# Recognition of a Flavobacterium TonB C-terminal domain by a minibinder

The target is a TonB C-terminal domain-containing protein from Flavobacterium, and the sequence used here may be only one domain of it.

Target sequence: MKKYLLFFTFLFIQNVKSQNVEQSNPIQQKVYEYEKIQVKPEFPGGMENFYKFIEANYKKPDEAKGVSGPVSVNFIVDINGYITYIDLRKDIGYKTGKELIRAVMKSPKWLPGEQDGYHVKTEMKFTFNVK

The starting design is a 76-residue minibinder that meets the target with two helices.

Starting sequence: EEEEDEDDDDDYSDLYVYKIGIKWYENRLKSGGYSESKREYYLENLKEIQKRYKLAKERHKRREERDEEGEEEEEQ

In silico complex, binder last:
């Protein structure tokens, strides 16, 4: 019965997964675009606070002395709120992209995106202006 | 880690970032209307952010104490 050990919360979630194991929950297998998802993933305090987090952690490489410009990454916030994939979309060289990846990976856990009541993977696009 | 504070200690932005994150999770916990597993998720994330805030606050406080000792030694 559902109220059994199922209401222990964790066991209930595992039973749902067992019911769907042969095809896995397809909603949780997909990567959703930030702009099309029902509930957007959120950094603690919102995306403005994420930018400030990157500013606080970004260490401009010595190789980039005198270099400035936008560096862009795409990354995935997974169903647990971890960043699990980062790709440089726009790089200005001089290790600026590598440093942005390092700073992003220092992030605390996020609230994951939601679609149809499930936590889902969400692709984020982020641009940091190297000064 | 072997280094004790390589961050920019002139910049208090890390304190503000974590403080905002703490308040944000505290507000979510107060709002209710969420499952028990989601409540546990909020609590775990809040705990991580609180730890980050405490460490950053301690680092800044020690820096301020060193600065004050350098300036206020003429008196008690």
């Amino acid at each position: 019965m559902k109220k059994y050990l199922l209401f222990f919360t964790f066991l209930f979630i595992q039973n749902v997964k067992s019911q769907n194991v042969e095809q896995s929950n397809p909603i949780q297998q997909k990567v959703y675009e930030y702009e099309k998802i029902q509930v957007k993933p959120e950094f603690p305090g919102g995306m403005e606070n994420f930018y400030k987090f990157i500013e606080a952690n970004y260490k401009k490489p010595d190789e980039a002395k005198g270099v400035s410009g936008p560096v862009s990454v795409n990354f995935i916030v997974d169903i647990n709120g971890y960043i699990t994939y980062i790709d440089l979309r726009k790089d200005i060289g001089y290790k600026t992209g590598k440093e942005l990846i390092r700073a992003v990976m220092k992030s605390p856990k996020w609230l994951p995106g939601e679609q149809d009541g499930y936590h889902v993977k969400t692709e984020m696009k982020f641009t940091f202006n190297v000064k | 880690e072997e280094e004790e504070d390589e961050d920019d200690d002139d910049d208090y932005s890390d304190l503000y970032v974590y403080k905002i994150g703490i308040k944000w999770y505290e507000n979510r916990l107060k709002s209710g209307g969420y499952s028990e597993s989601k409540r546990e998720y909020y609590l775990e994330n809040l705990k991580e952010i609180q730890k980050r805030y405490k460490l950053a606050k301690e680092r800044h406080k020690r820096r301020e104490e060193r600065d004050e000792e350098g300036e206020e030694e003429e008196e008690q």

The site combines a helical surface of the target, bearing N49, K52, F53 and A56, with two loop segments, E42 to G45 and S107 to L111. Target residues K106, E114 and H119 lie nearby. All structures and binding outcomes described here are computational predictions, not measurements.

Mutations always refer to the binder. Each variant is made from the current lead, the best design so far, and compared with it.

## 1. W24N

W24, on the binder's first helix, packs against target E42, P44, G45 and L111. With asparagine in its place, predicted affinity falls.

The binder adopts a different pose, in which N24 touches target G45 and hydrogen-bonds to its backbone. One polar bond is probably poor compensation for a broad ring that covers both loops. The starting design remains the current lead.

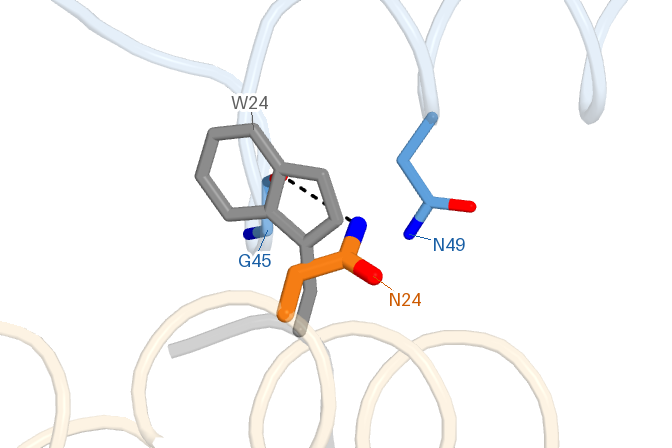
W24N near target G45 and N49, with the earlier binder superimposed on the variant's pose; the old side chain is gray, the new one orange and target residues blue. Here and below, any dashes link polar atoms that lie close in one sampled model; some don't hold up in repeat predictions, and the text doesn't count them.

## 2. I49A

On the second helix, binder I49 rests against two target prolines, P44 and P108. Shortening it to alanine makes the modelled interface deteriorate sharply.

No reliable pose emerges. Proline rings offer nonpolar surface, and a lone methyl group is probably too short to bridge these two. The current lead keeps I49.

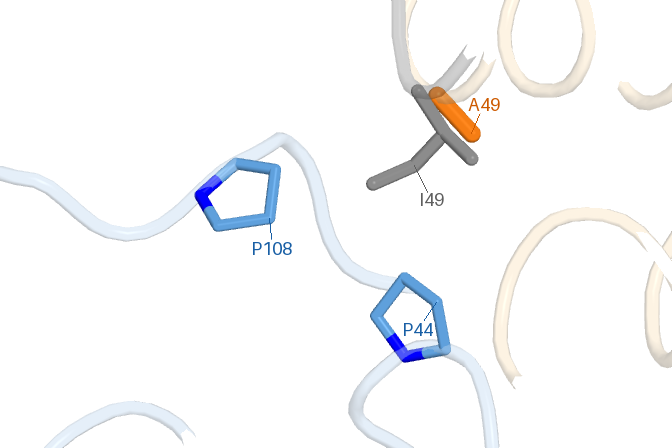
I49A with target P44 and P108.

## 3. V17R/E48D

Binder V17 packs against target F43, K52 and F53, and its backbone hydrogen-bonds to target N49. Binder E48 lies against target P108 and bonds to the backbone of K109. The double mutant is expected to be a much weaker binder and is discarded.

Its placement on the target is uncertain. Arginine would bring bulk and charge to a largely nonpolar patch beside a lysine, while the shorter aspartate might not reach the backbone. Either mutation could be responsible.

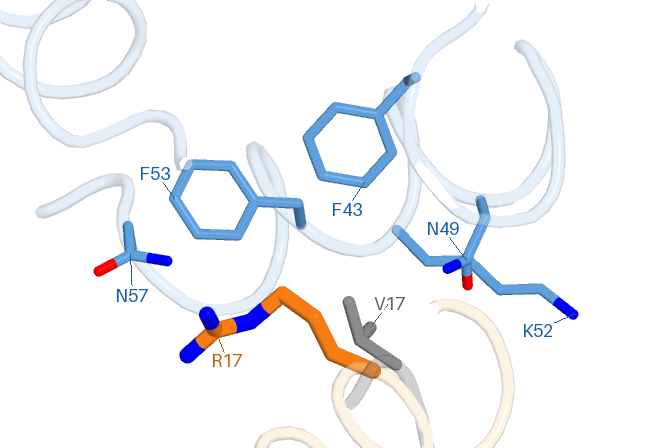
V17R with target F43, N49, K52, F53 and N57, the variant superimposed on the earlier design's pose.

## 4. V17H/W24Q

This variant changes both binder V17, which meets target F43, K52 and F53, and binder W24, which spans target P44 and L111. Predicted affinity is far lower, and neither mutation is kept.

The prediction settles on no dependable pose. Both replacements add polarity where hydrophobic side chains had packed. The result agrees with W24N, although it cannot separate the two positions.

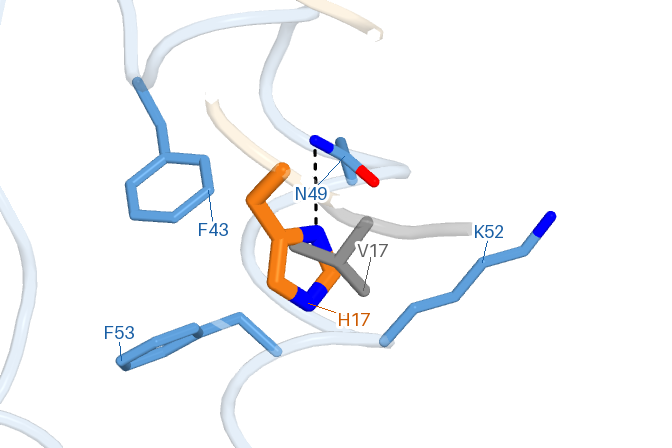
V17H with target F43, N49, K52 and F53.

## 5. R52I

Binder R52 packs on target P108 and hydrogen-bonds to the backbone of target K106. The isoleucine variant is expected to be a weaker binder, so arginine stays.

I52 only grazes the proline, and the hydrogen bond is gone. Arginine seems to serve twice here, with an aliphatic stem for packing and a polar tip that reaches the backbone.

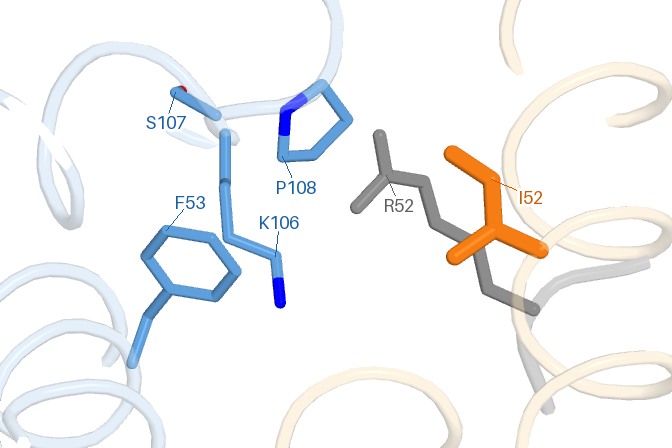
R52I with target F53, K106, S107 and P108.

## 6. S13Y

In the starting design, the binder's small S13 sits against target A56. On substitution with tyrosine, predicted affinity drops steeply.

The variant cannot be placed with confidence. A serine touching an alanine suggests closely apposed helices, which may leave no room for an aromatic ring. The starting design is still the current lead.

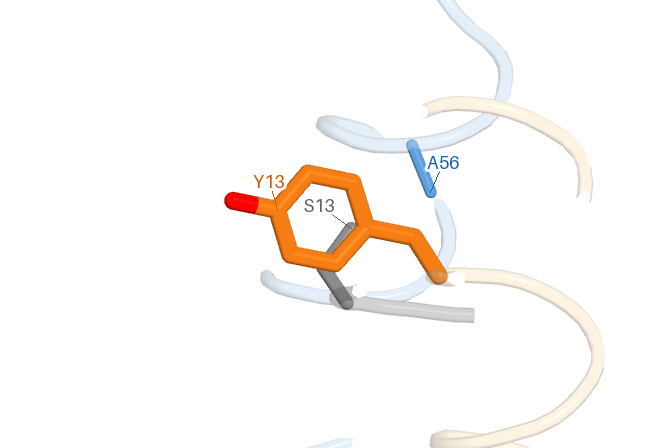
S13Y beside target A56.

## 7. W24F/I49L

Binder W24 covers target E42, P44, G45 and L111, while binder I49 joins target P44 to P108. With phenylalanine and leucine at these positions, the modelled interface improves, and the variant becomes the current lead.

Both new residues keep their predecessors' partners, so the contacts alone do not explain the gain. A subtly better fit is plausible, but neither mutation can be credited separately. The tryptophan itself is evidently dispensable in this combination.

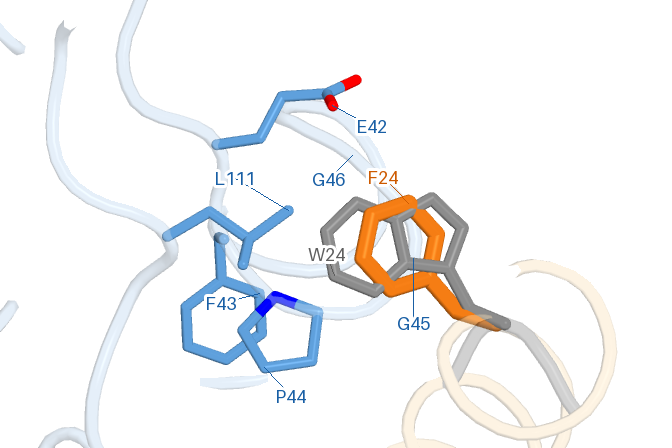
W24F with target E42, F43, P44, G45, G46 and L111.

## 8. D14L

Binder D14, on the first helix, makes only glancing contact with target A56. Predicted affinity rises when it becomes leucine.

L14 packs against both F53 and A56 of the target. The likely benefit is that a hydrocarbon side chain now covers this nonpolar surface, replacing a carboxylate that is costly to remove from water. D14L joins W24F/I49L in the current lead.

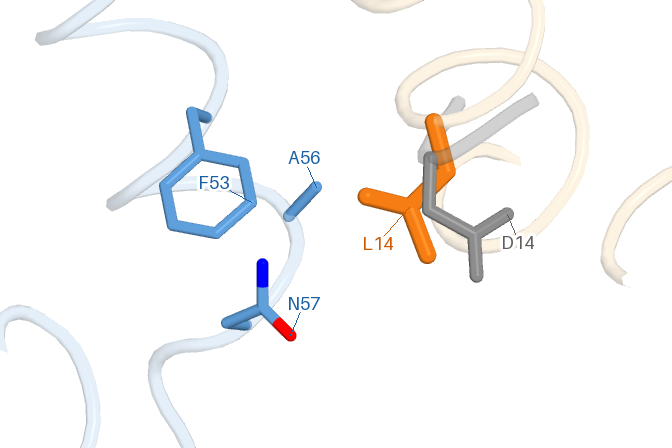
D14L with target F53, A56 and N57.

## 9. F24K/R52G

Binder F24 lies across target E42, P44, G45 and L111, and binder R52 engages target K106 and P108. Changing them to lysine and glycine gives a far lower predicted affinity, leaving the current lead in place.

No trustworthy pose is found. Lysine could in principle pair with target E42, but it lacks a flat packing face. Glycine removes the arginine side chain entirely and may also loosen the helix. Their separate costs are unknown.

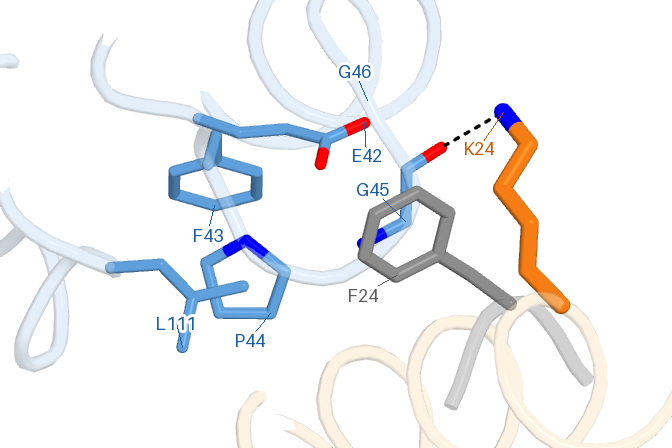
F24K with target E42, F43, P44, G45, G46 and L111.

## 10. Y18F/N45R

In the current lead, binder Y18 packs on target F53 and binder N45 on target K109. The modelled interface deteriorates severely with this pair of mutations, and both are dropped.

F18 retains the contact with target F53. R45 hydrogen-bonds to the backbones of target N80 and W110, but it also packs on K109, bringing two positive charges together. Repulsion may outweigh the new bonds, although loss of the tyrosine hydroxyl could contribute.

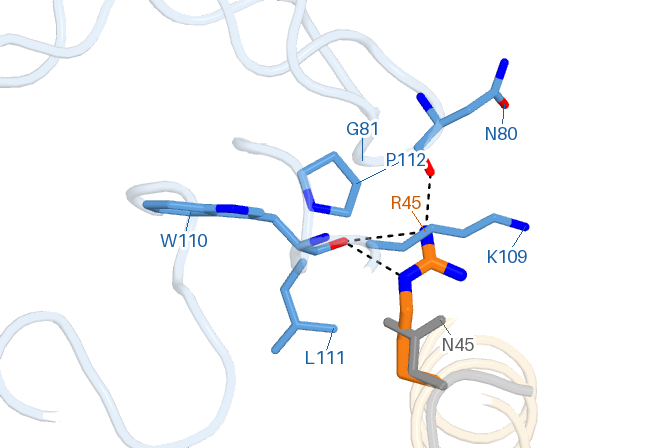
N45R with target N80, G81, K109, W110, L111 and P112.

## 11. F24L/Y25F

The binder's neighbouring rings, F24 and Y25, both press on target P44 and L111, with F24 also reaching target E42 and G45. This variant is expected to be a far weaker binder and is not carried forward.

It has no well-defined pose, even though both replacements are hydrophobic. Position 24 may need a flat ring, or the hydroxyl of Y25 may matter in a way its contacts do not reveal.

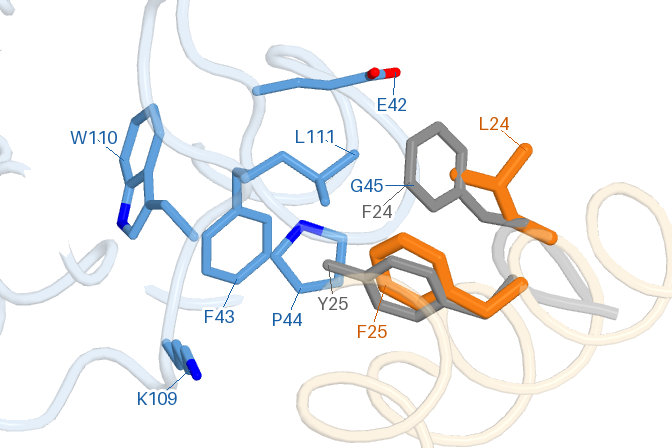
F24L/Y25F with target E42, F43, P44, G45, K109, W110 and L111.

## 12. Y53R

Y53, on the binder's second helix, has no consistent contact with the target. With arginine there, predicted affinity is essentially unchanged.

R53 likewise finds no steady partner, which probably explains the tolerance. Elsewhere, binder Y41 gains a contact with target N80, without evident benefit. The current lead is retained.

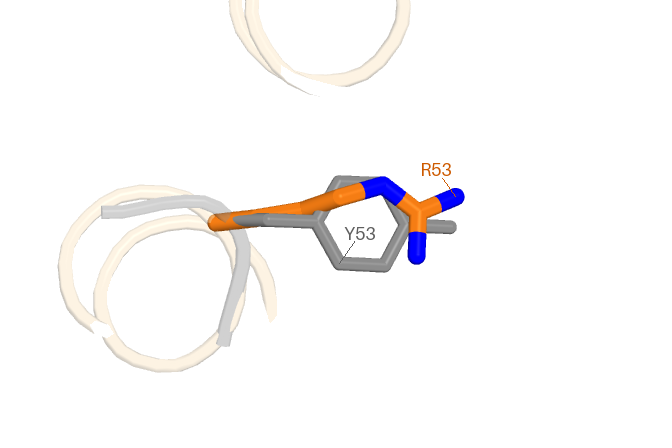
Y53R, with no target residue close enough to be drawn.

## 13. I20V/Y41I

Binder I20 packs against target N49. Binder Y41, in the current lead, packs on target H119 and hydrogen-bonds to it. After both are shortened, predicted affinity is higher, and the variant takes over as the current lead.

V20 keeps the contact with target N49, whereas I41 merely brushes target L111 and H119. Binder N45 also stops packing on target K109. These losses do not account for the gain, which cannot be assigned to either mutation. They do suggest that the hydrogen bond to H119 is not essential.

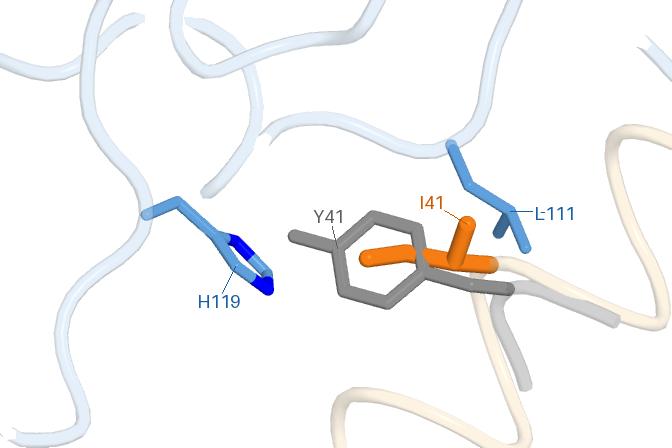
Y41I with target L111 and H119.

## 14. D10G/K38H

D10 lies in a binder loop and has no steady target partner, while binder K38 forms a salt bridge with target E114. Predicted affinity holds roughly level, so the current lead stands.

H38 packs against target E114 and hydrogen-bonds to it, perhaps standing in for the salt bridge. G10 lightly touches target A56, and binder S13 regains its packing on that residue. These small adjustments bring no net advantage.

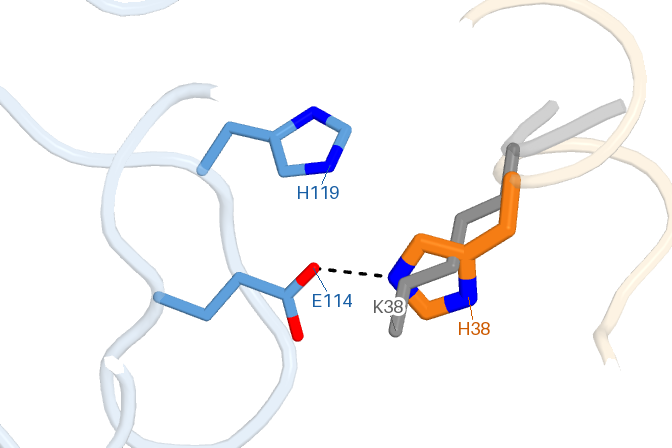
K38H with target E114 and H119.

## 15. E3K/I41M

Binder E3, near the N terminus, makes no lasting contact, and binder I41 just skims target L111 and H119. The modelled interface is about as good with these mutations as without them, and they are not adopted.

K3 has no stable partner either. M41 packs on target L111, P112 and H119, yet the variant gains nothing overall. Extra packing at this edge of the site may be worth little.

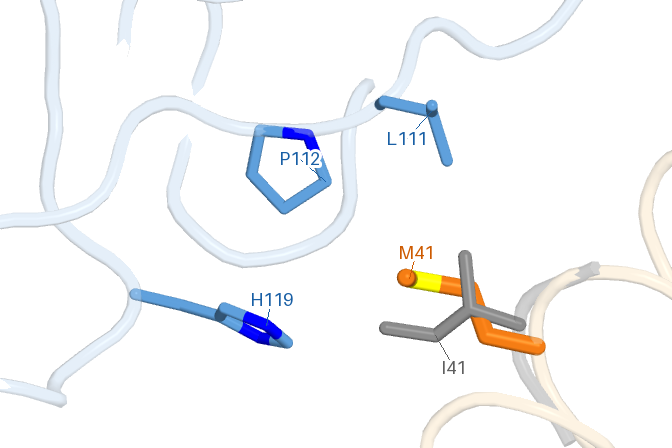
I41M with target L111, P112 and H119.

## 16. G21Y/I41L

Binder G21 lightly contacts target P44, G45 and N49, and binder I41 is in similarly light contact with target L111 and H119. With tyrosine and leucine introduced, predicted affinity falls a long way. The current lead is kept.

No convincing pose results. Position 41 has accommodated tyrosine, isoleucine and methionine, so suspicion falls on G21Y, whose ring could collide with the target loop. The mutation is not tested alone, however.

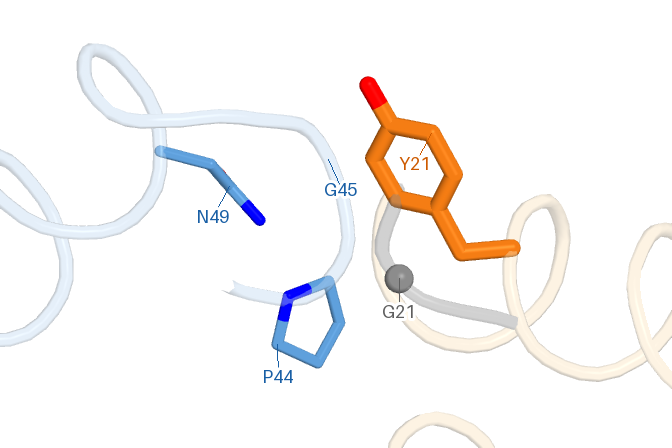
G21Y with target P44, G45 and N49, the variant superimposed on the earlier design's pose.

## The final design

The best design is variant 13, carrying D14L/I20V/W24F/Y41I/I49L. It is expected to be a much stronger binder than the starting design, and its interface is predicted with confidence.

Final sequence: EEEEDEDDDDDYSLLYVYKVGIKFYENRLKSGGYSESKREIYLENLKELQKRYKLAKERHKRREERDEEGEEEEEQ

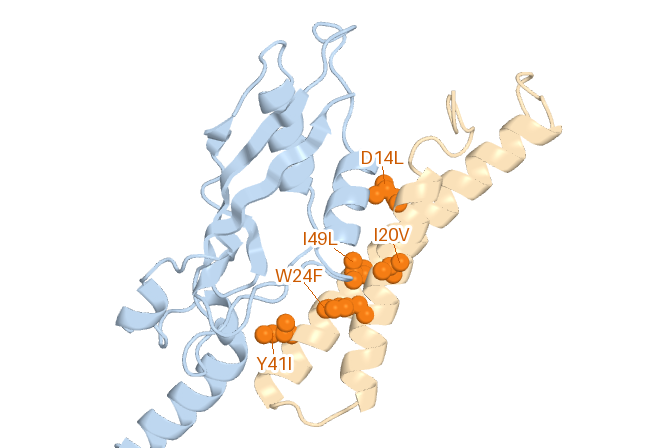
The final complex, with the target pale blue, the binder pale orange and the side chains that differ from the start as orange spheres.

## What the target asks of a binder

The predictions favor hydrophobic side chains of well-matched size at the centre of the interface. Binder L14, V17 and Y18 gather around target F53, with V20 against target N49. An aromatic ring at binder position 24, together with Y25, covers target P44 and L111. Binder position 49 suits leucine or isoleucine, long enough to reach both target P44 and P108.

Polar contacts frame this core. Binder R52 is favored for its reach to the backbone of target K106, while binder N45 and E48 bond to the backbones of target W110 and K109, respectively. Binder R28, K38 and E44 form salt bridges with target E42, E114 and K109, though none is tested in isolation. Binder positions 38 and 41 allow some variety, as do 3, 10 and 53.

The predictions most clearly disfavor a large ring at binder position 13, asparagine at 24, alanine at 49 and isoleucine at 52. With less certainty, because the evidence comes from paired mutations, they also argue against bulk at binder position 21, large polar residues at 17 and a positive charge at 45, beside target K109.